The target is an SRPBCC family protein from Bacteroidales.

Here is its sequence: MAKYESQIKQVPYSQAVIYSKISDLTNLESIKSRLDDPQVQPEIPADKMEQIRNSISQMEFTTDTISGPVGPIGSIAVKIVERTPEKCVKFASTNSPVSFKLWIQVLPTSEEESKIKVTLDADLNFFMKQMLDKHLKVGVDKLADTLARIPYE

And here is the starting design, a minibinder of 87 residues: PFDEYVDLFEAVANLDDGPLGEAMRDLIEKYKEIAKKYEEAEENGDDDKLEKYLYHYQLLLVVLLFLAFIALLDFIVKKKKKKKKNN

This is the structural model for those sequences.
Amino acid sequence: MAKYESQIKQVPYSQAVIYSKISDLTNLESIKSRLDDPQVQPEIPADKMEQIRNSISQMEFTTDTISGPVGPIGSIAVKIVERTPEKCVKFASTNSPVSFKLWIQVLPTSEEESKIKVTLDADLNFFMKQMLDKHLKVGVDKLADTLARIPYE
Amino acid sequence: PFDEYVDLFEAVANLDDGPLGEAMRDLIEKYKEIAKKYEEAEENGDDDKLEKYLYHYQLLLVVLLFLAFIALLDFIVKKKKKKKKNN
Repeated sequence: MAKYESQIKQVPYSQAVIYSKISDLTNLESIKSRLDDPQVQPEIPADKMEQIRNSISQMEFTTDTISGPVGPIGSIAVKIVERTPEKCVKFASTNSPVSFKLWIQVLPTSEEESKIKVTLDADLNFFMKQMLDKHLKVGVDKLADTLARIPYE
Repeated sequence: PFDEYVDLFEAVANLDDGPLGEAMRDLIEKYKEIAKKYEEAEENGDDDKLEKYLYHYQLLLVVLLFLAFIALLDFIVKKKKKKKKNN
């Protein structure tokens, strides 16, 4: 098992608001509509943006799951397997050649401010761990950073 | 068969000009190398290499999907912030 932890990120929103947003994966549906927004279409060639939109349109978001088709693998899904109200949401892979779990911890620093940390635990053999260590550390930390910048309501 | 994913991953990696994008581009090169080795093993009928490279290939695909999702989410979050400022 390989474990990757993000740096702790400060979030200028209450624990409750953060938890309510991250614990319901239907909130990710906005990605689909945002890719159709003309302000989102920057320096990337139009045919590449269309490839991204087509891939995202095939994804499904429910309260508990993120899923999508991946040609050679079939269908991959990530499911919320643990909710600790306001404190933690834990995800686990399903139908994946790699077993992994990822969880987001939320702790208040004041009534309207919080801190978060993201942890990934992946079942990698020694060779793949050596190959992927840097990439997964970067990814986990970037995920936490991105989550800290969401405009929660 | 896997060429569609290479184009997709390259497009998403270009959304990020920092360490995540660099990590993705490095993994895309590794993904291409494993895909080529898998195709060679398939042509040669080498079942032992096919099984090994298929696992590595699927693993790299899953990791690239993970990183690509993060890069896309970050891109959307940045554009959401600009949209609010314009309103």

Every structure and every effect on binding that follows is a computed prediction, not a measurement.

Our first candidate makes two substitutions in the binder, L15V and L67F, and they are predicted to be harmless, with no gain. Valine 15, in the first helix, keeps leucine's contact with target I44. In the third helix, L67 only grazes target H135 and G139, whereas phenylalanine rests against both and reaches L136. Nearby, binder F66 trades target L136 for L143 and binder V63 loses target L132, so gains and losses may cancel. The starting design remains the reference, meaning the best design so far, on which each candidate is built and against which it is judged.

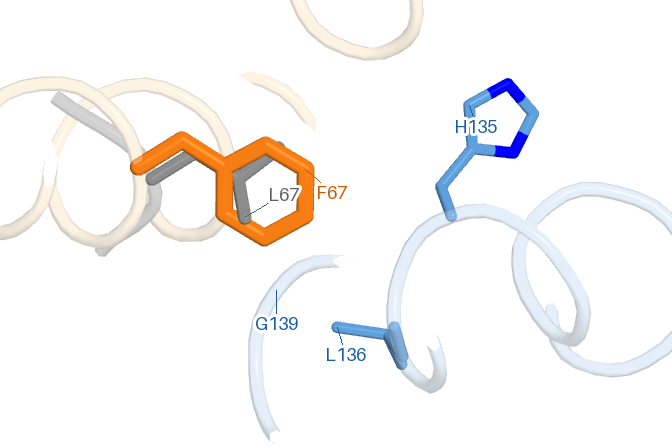
Binder substitution L67F beside target H135, L136 and G139, with the old side chain in gray, the new one in orange and the target's residues in blue. These views use one predicted model apiece and draw its polar contacts as dashes; the text follows the consensus of the predictions, so the two can differ.

Next come D7T and D16S, a pair expected to leave binding about where it is. Binder D7 forms a salt bridge with target K48, and D16, in the loop after the first helix, forms one with target K142. Both disappear: threonine leans on target Q51, and serine finds no steady partner. These bridges seem dispensable, as salt bridges exposed to water often are. We keep the reference.

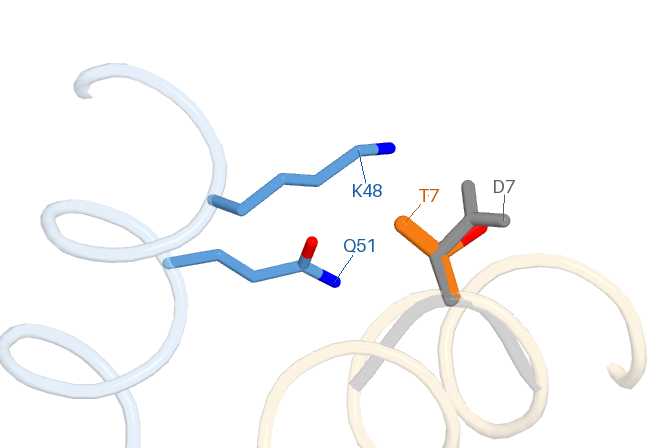
Binder substitution D7T, with target K48 and Q51.

Now take L59V with K80D, both in the third helix. This candidate is expected to be a stronger binder. Leucine 59 lies against target V98, L124, M128 and L132, and the smaller valine retains only M128 here. Lysine 80 lies along target R34 and P151, while aspartate makes a salt bridge with R34. Turning a like-charge pairing into an attraction is a plausible reason for the gain, though we cannot separate the two substitutions. Both go into the new reference.

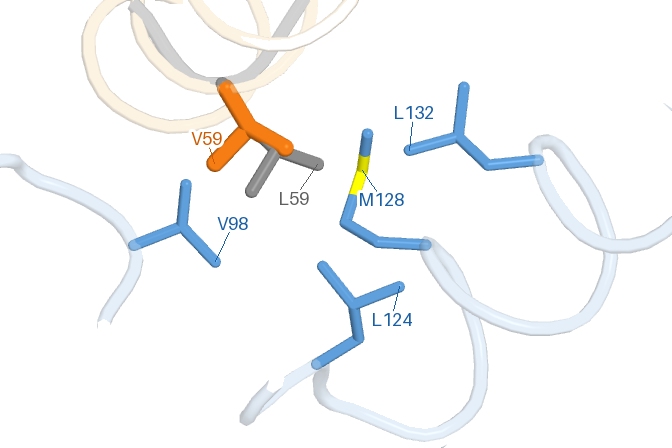
Binder substitution L59V among target V98, L124, M128 and L132.

On that background, D7S and H56Q are predicted to be neutral. Binder D7 now only brushes target Q51, and serine hydrogen bonds to both K48 and Q51. In the third helix, glutamine 56 meets target F127 and M128 just as histidine does. The new hydrogen bonds may merely replace bonds to water. Neither substitution is kept.

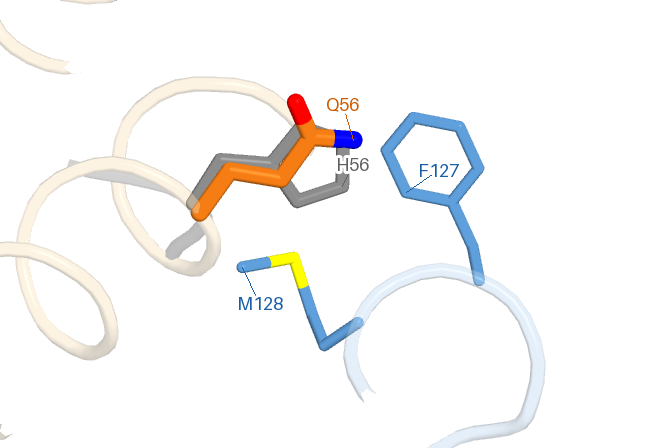
Binder substitution H56Q next to target F127 and M128.

The following candidate combines P1S with K81E, and the combination is predicted to be advantageous. At the binder's amino terminus, neither proline nor serine holds a contact with the target. Lysine 81, late in the third helix, has no steady partner either, but glutamate lies against target R149 and forms a salt bridge with it. Binder V77 and K84 lose touch with target I150 and P151, respectively. The new charge pair is the likelier explanation, although it is not tested alone. This candidate becomes the reference.

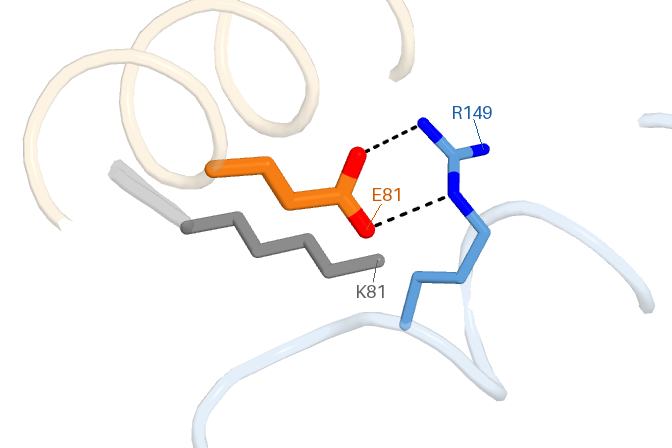
Binder substitution K81E, with target R149.

With I70V and I76L, both in the third helix, we expect a binder of similar strength. Valine 70 keeps target K142 and L143 but gives up G139, which binder F66 picks up. Leucine 76 keeps target I31 and R34, loses L35, and adds a backbone hydrogen bond to R34. The packing appears to be redistributed, and the reference stands.

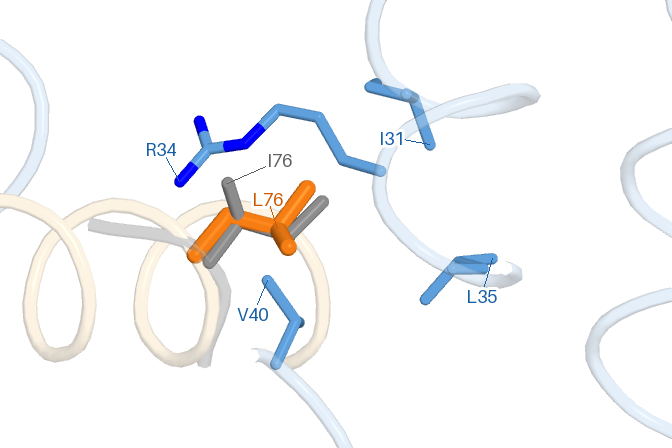
Binder substitution I76L near target I31, R34, L35 and V40.

D7S returns, this time with A23V, and the two are predicted to be harmless. Serine 7 again hydrogen bonds to target Q51. In the second helix, alanine 23 touches target H135, and valine extends that contact to K134 and V138. The broader footprint brings no computed benefit, so we carry neither forward.

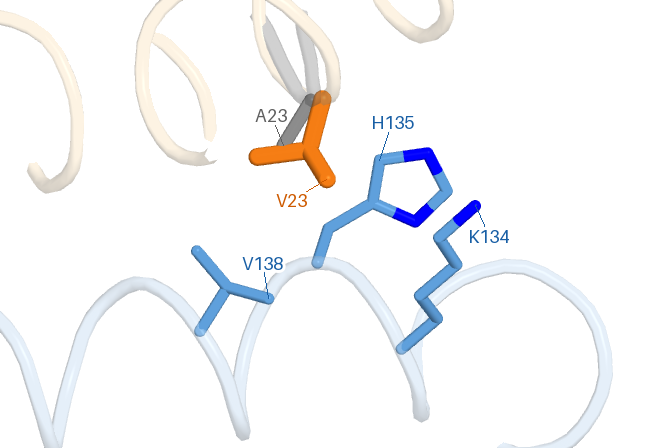
Binder substitution A23V beside target K134, H135 and V138.

What about F2H together with L61A? The prediction is that they are tolerated. Binder position 2 has no lasting target contact with either side chain. Leucine 61, in the third helix, sits on target V70 and I73, while alanine scarcely reaches I73. Binder Y5, Q58 and V62 gain contacts with target G71, I73 and F100, respectively, which may compensate. The reference is unchanged.

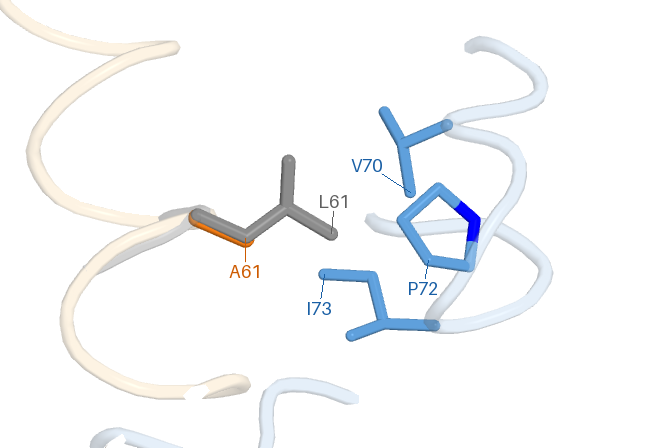
Binder substitution L61A, with target V70, P72 and I73.

Pairing V12I with I70V gives a candidate expected to bind neither more strongly nor more weakly. In the first helix, isoleucine 12 meets target I52 as valine does, so its extra carbon finds no new partner. Valine 70 again cedes target G139 to binder F66. These conservative hydrophobic swaps are left behind.

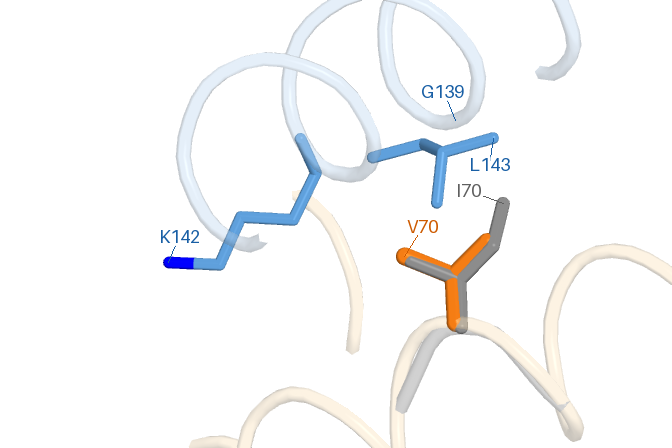
Binder substitution I70V alongside target G139, K142 and L143.

Next, L8S and D26E are predicted to make little difference. Leucine 8 lies across Q51, I52 and S55 on a target helix, and serine hardly reaches them. In the binder's second helix, glutamate 26 preserves aspartate's hydrogen bond to target H135 and adds a salt bridge with K134. A gain could be masking a loss, or both could be unimportant. We stay with the reference.

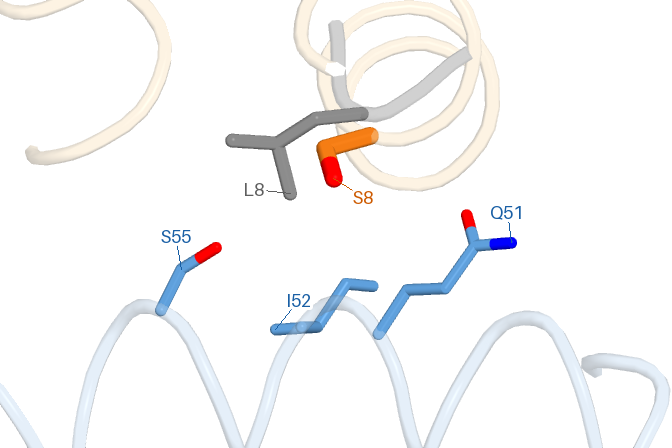
Binder substitution L8S, with target Q51, I52 and S55.

For L8M with K30R, the predicted effect is harmless. Methionine 8 is hydrophobic like leucine, yet it only skims target Q51 and S55. Arginine 30, in the second helix, rests on target M131 as lysine does. With no obvious compensation this time, close packing at binder position 8 looks nonessential. Neither substitution is adopted.

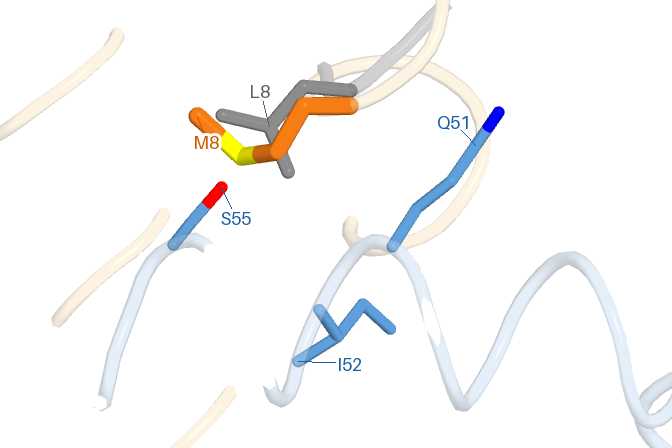
Binder substitution L8M near target Q51, I52 and S55.

Now consider P19F and Y55F, which are expected to leave binding much the same. Position 19, in the binder's second helix, stays at the fringe of target V138 with either residue. Tyrosine 55, in the third helix, brushes target D123, N125 and M128, and phenylalanine brushes P97 and N125. Both positions seem too peripheral for these changes to matter, and the reference holds.

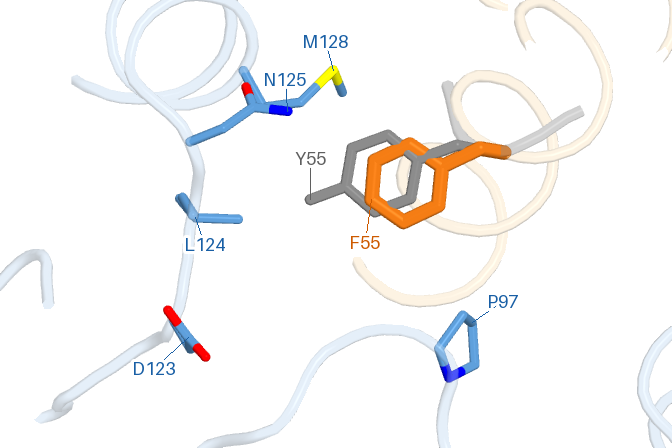
Binder substitution Y55F, with target P97, D123, L124, N125 and M128.

Y55I and V59I together are predicted to be tolerated, without benefit. Isoleucine 55 loses even tyrosine's faint contacts. In the current reference, valine 59 touches target V98 and M128, whereas isoleucine touches only M128. A larger side chain, then, need not reach more of a hydrophobic patch. We retain Y55 and V59 in the binder.

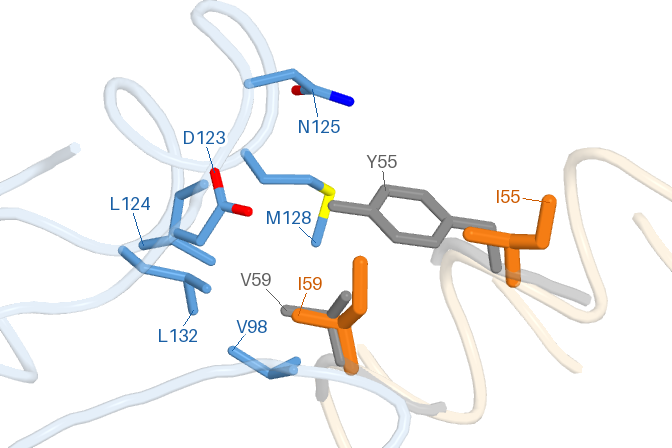
Binder substitutions V59I and Y55I among target V98, D123, L124, N125, M128 and L132.

A candidate carrying N14W and Y55H is expected to be about as strong a binder as the reference. Asparagine 14, in the first helix, just grazes target I44, while tryptophan lies against P45 and K48. Histidine 55 stays marginal, near target N125. Binder L72 and F75 lose target L35 and P42, respectively, perhaps offsetting what the large ring adds. This pair is set aside.

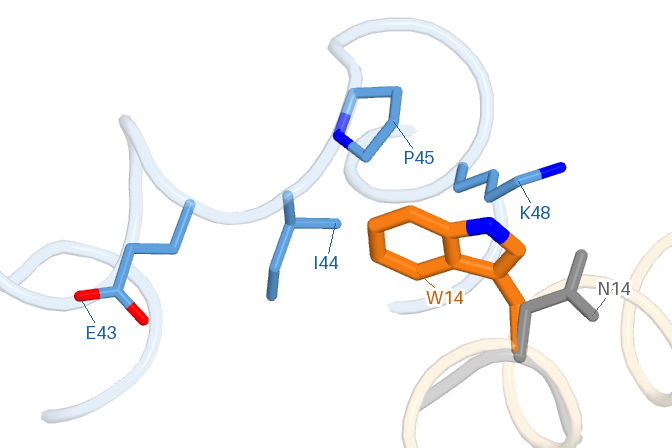
Binder substitution N14W beside target E43, I44, P45 and K48.

Then we have L65H with F75A, both in the third helix, and they are predicted to be tolerated. Histidine 65 keeps leucine's contact with V70 on a target strand, despite being more polar. Phenylalanine 75 covers target V40 and P42, and alanine only just reaches V40. Contacts appear elsewhere, including a salt bridge from binder D16 to target K142, but they do not clearly explain the tolerance. The reference stays.

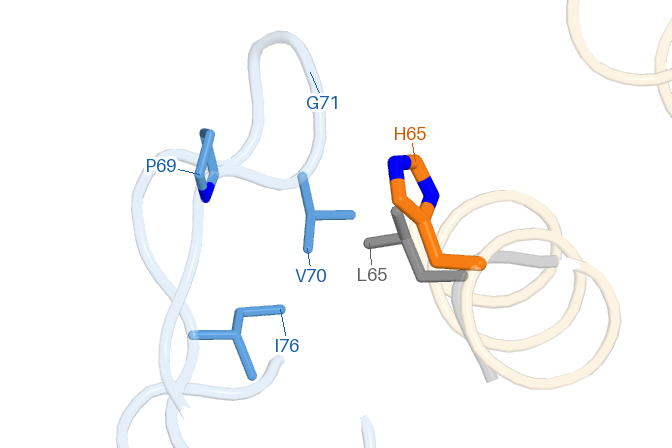
Binder substitution L65H, with target P69, V70, G71 and I76.

Putting L15N with F66I is predicted to be neutral. Leucine 15 touches target I44 and I52, while asparagine keeps I44 and hydrogen bonds to the backbone of E43. Phenylalanine 66 nestles among target L102, L120, L136 and V140, and isoleucine meets F100 instead. The contacts give no clear reason why leaving that hydrophobic cluster costs so little. We keep neither substitution.

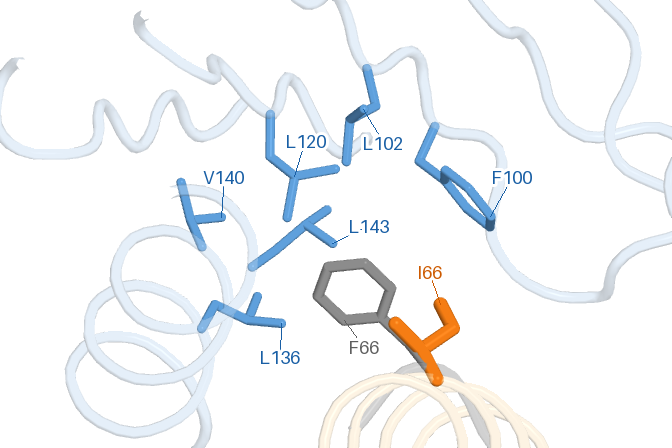
Binder substitution F66I among target F100, L102, L120, L136, V140 and L143.

How about L8Q and D74W? These are predicted to be harmless overall. Glutamine 8 keeps leucine's contacts with target Q51 and I52 and hydrogen bonds to S55. Aspartate 74, in the third helix, forms salt bridges with target K142 and R149 and a hydrogen bond with T146, but sits close to the negatively charged D145. Tryptophan lies across those same residues, so added packing and relief from repulsion may balance the lost polar bonds. The reference is retained.

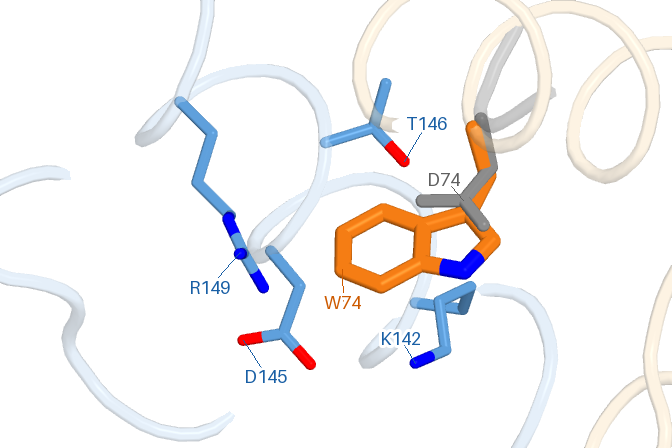
Binder substitution D74W next to target K142, D145, T146 and R149.

L61A and I76L now appear together, and binding is expected to be essentially unchanged. Alanine 61 lets go of target V70 and I73, while binder Y5 again gains target G71. Leucine 76 once more loses target L35 and adds a backbone hydrogen bond to R34. This agrees with their earlier pairings, and neither is carried forward.

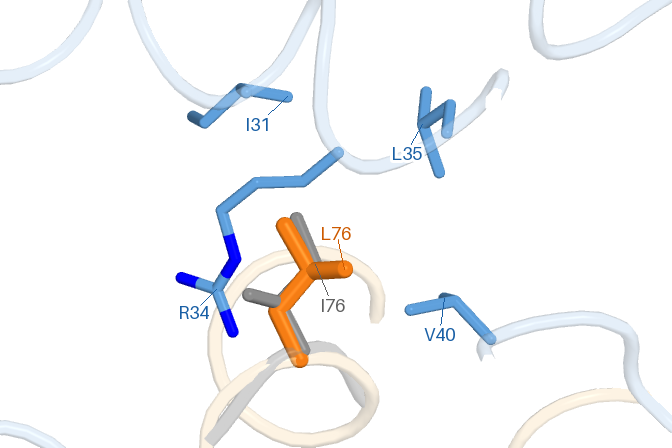
Binder substitution I76L, with target I31, R34, L35 and V40.

The best design overall therefore carries P1S, L59V, K80D and K81E. It is expected to be a stronger binder than the starting design, and its interface is predicted with confidence.

Here is its sequence: SFDEYVDLFEAVANLDDGPLGEAMRDLIEKYKEIAKKYEEAEENGDDDKLEKYLYHYQVLLVVLLFLAFIALLDFIVKKDEKKKKNN

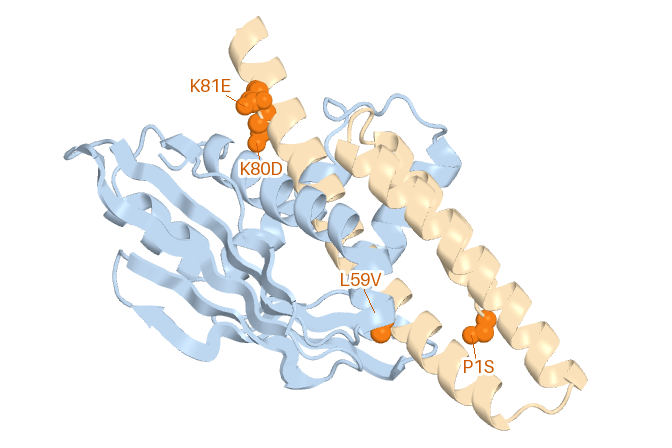
The whole final complex, with the target in pale blue, the binder in pale orange and the side chains that differ from the start as orange spheres.

So what does this target want from a binder? The predictions favor a long helix with a broad hydrophobic face. In the binder's third helix, aliphatic residues at 59 through 63 and at 65 cover target V70, I73, P97, V98, M128, L132 and L136. Binder F66 reaches the cluster around target L102, and I70 meets target L143. Binder F69, L72, L73 and I76 cover the patch formed by target L28, I31, L35, I52 and I56. The other helices support this face, with binder V12 and L15 against target I52, and binder A23, D26 and L27 around target H135. Several of these positions, including 69, 72 and 73, are never varied, so their importance is inferred from contacts alone.

The predictions also favor acidic side chains at binder positions 80 and 81, opposite target R34 and R149. Both improvements replace a lysine there with a residue that forms a salt bridge, although each comes with a second substitution. Charge pairing does not seem equally valuable everywhere, since candidates that remove the bridges at binder positions 7, 16 and 74 are predicted to hold their ground.

As for what to avoid, no candidate is predicted to be clearly damaging, so the advice is modest. Extra bulk at the edges and swaps among similar hydrophobic residues bring no computed gain, and losses of packing that are tolerated separately may not be tolerated all at once. What the predictions favor is keeping the hydrophobic face, avoiding positive charge at binder positions 80 and 81, and offering the target's arginines a carboxylate there instead.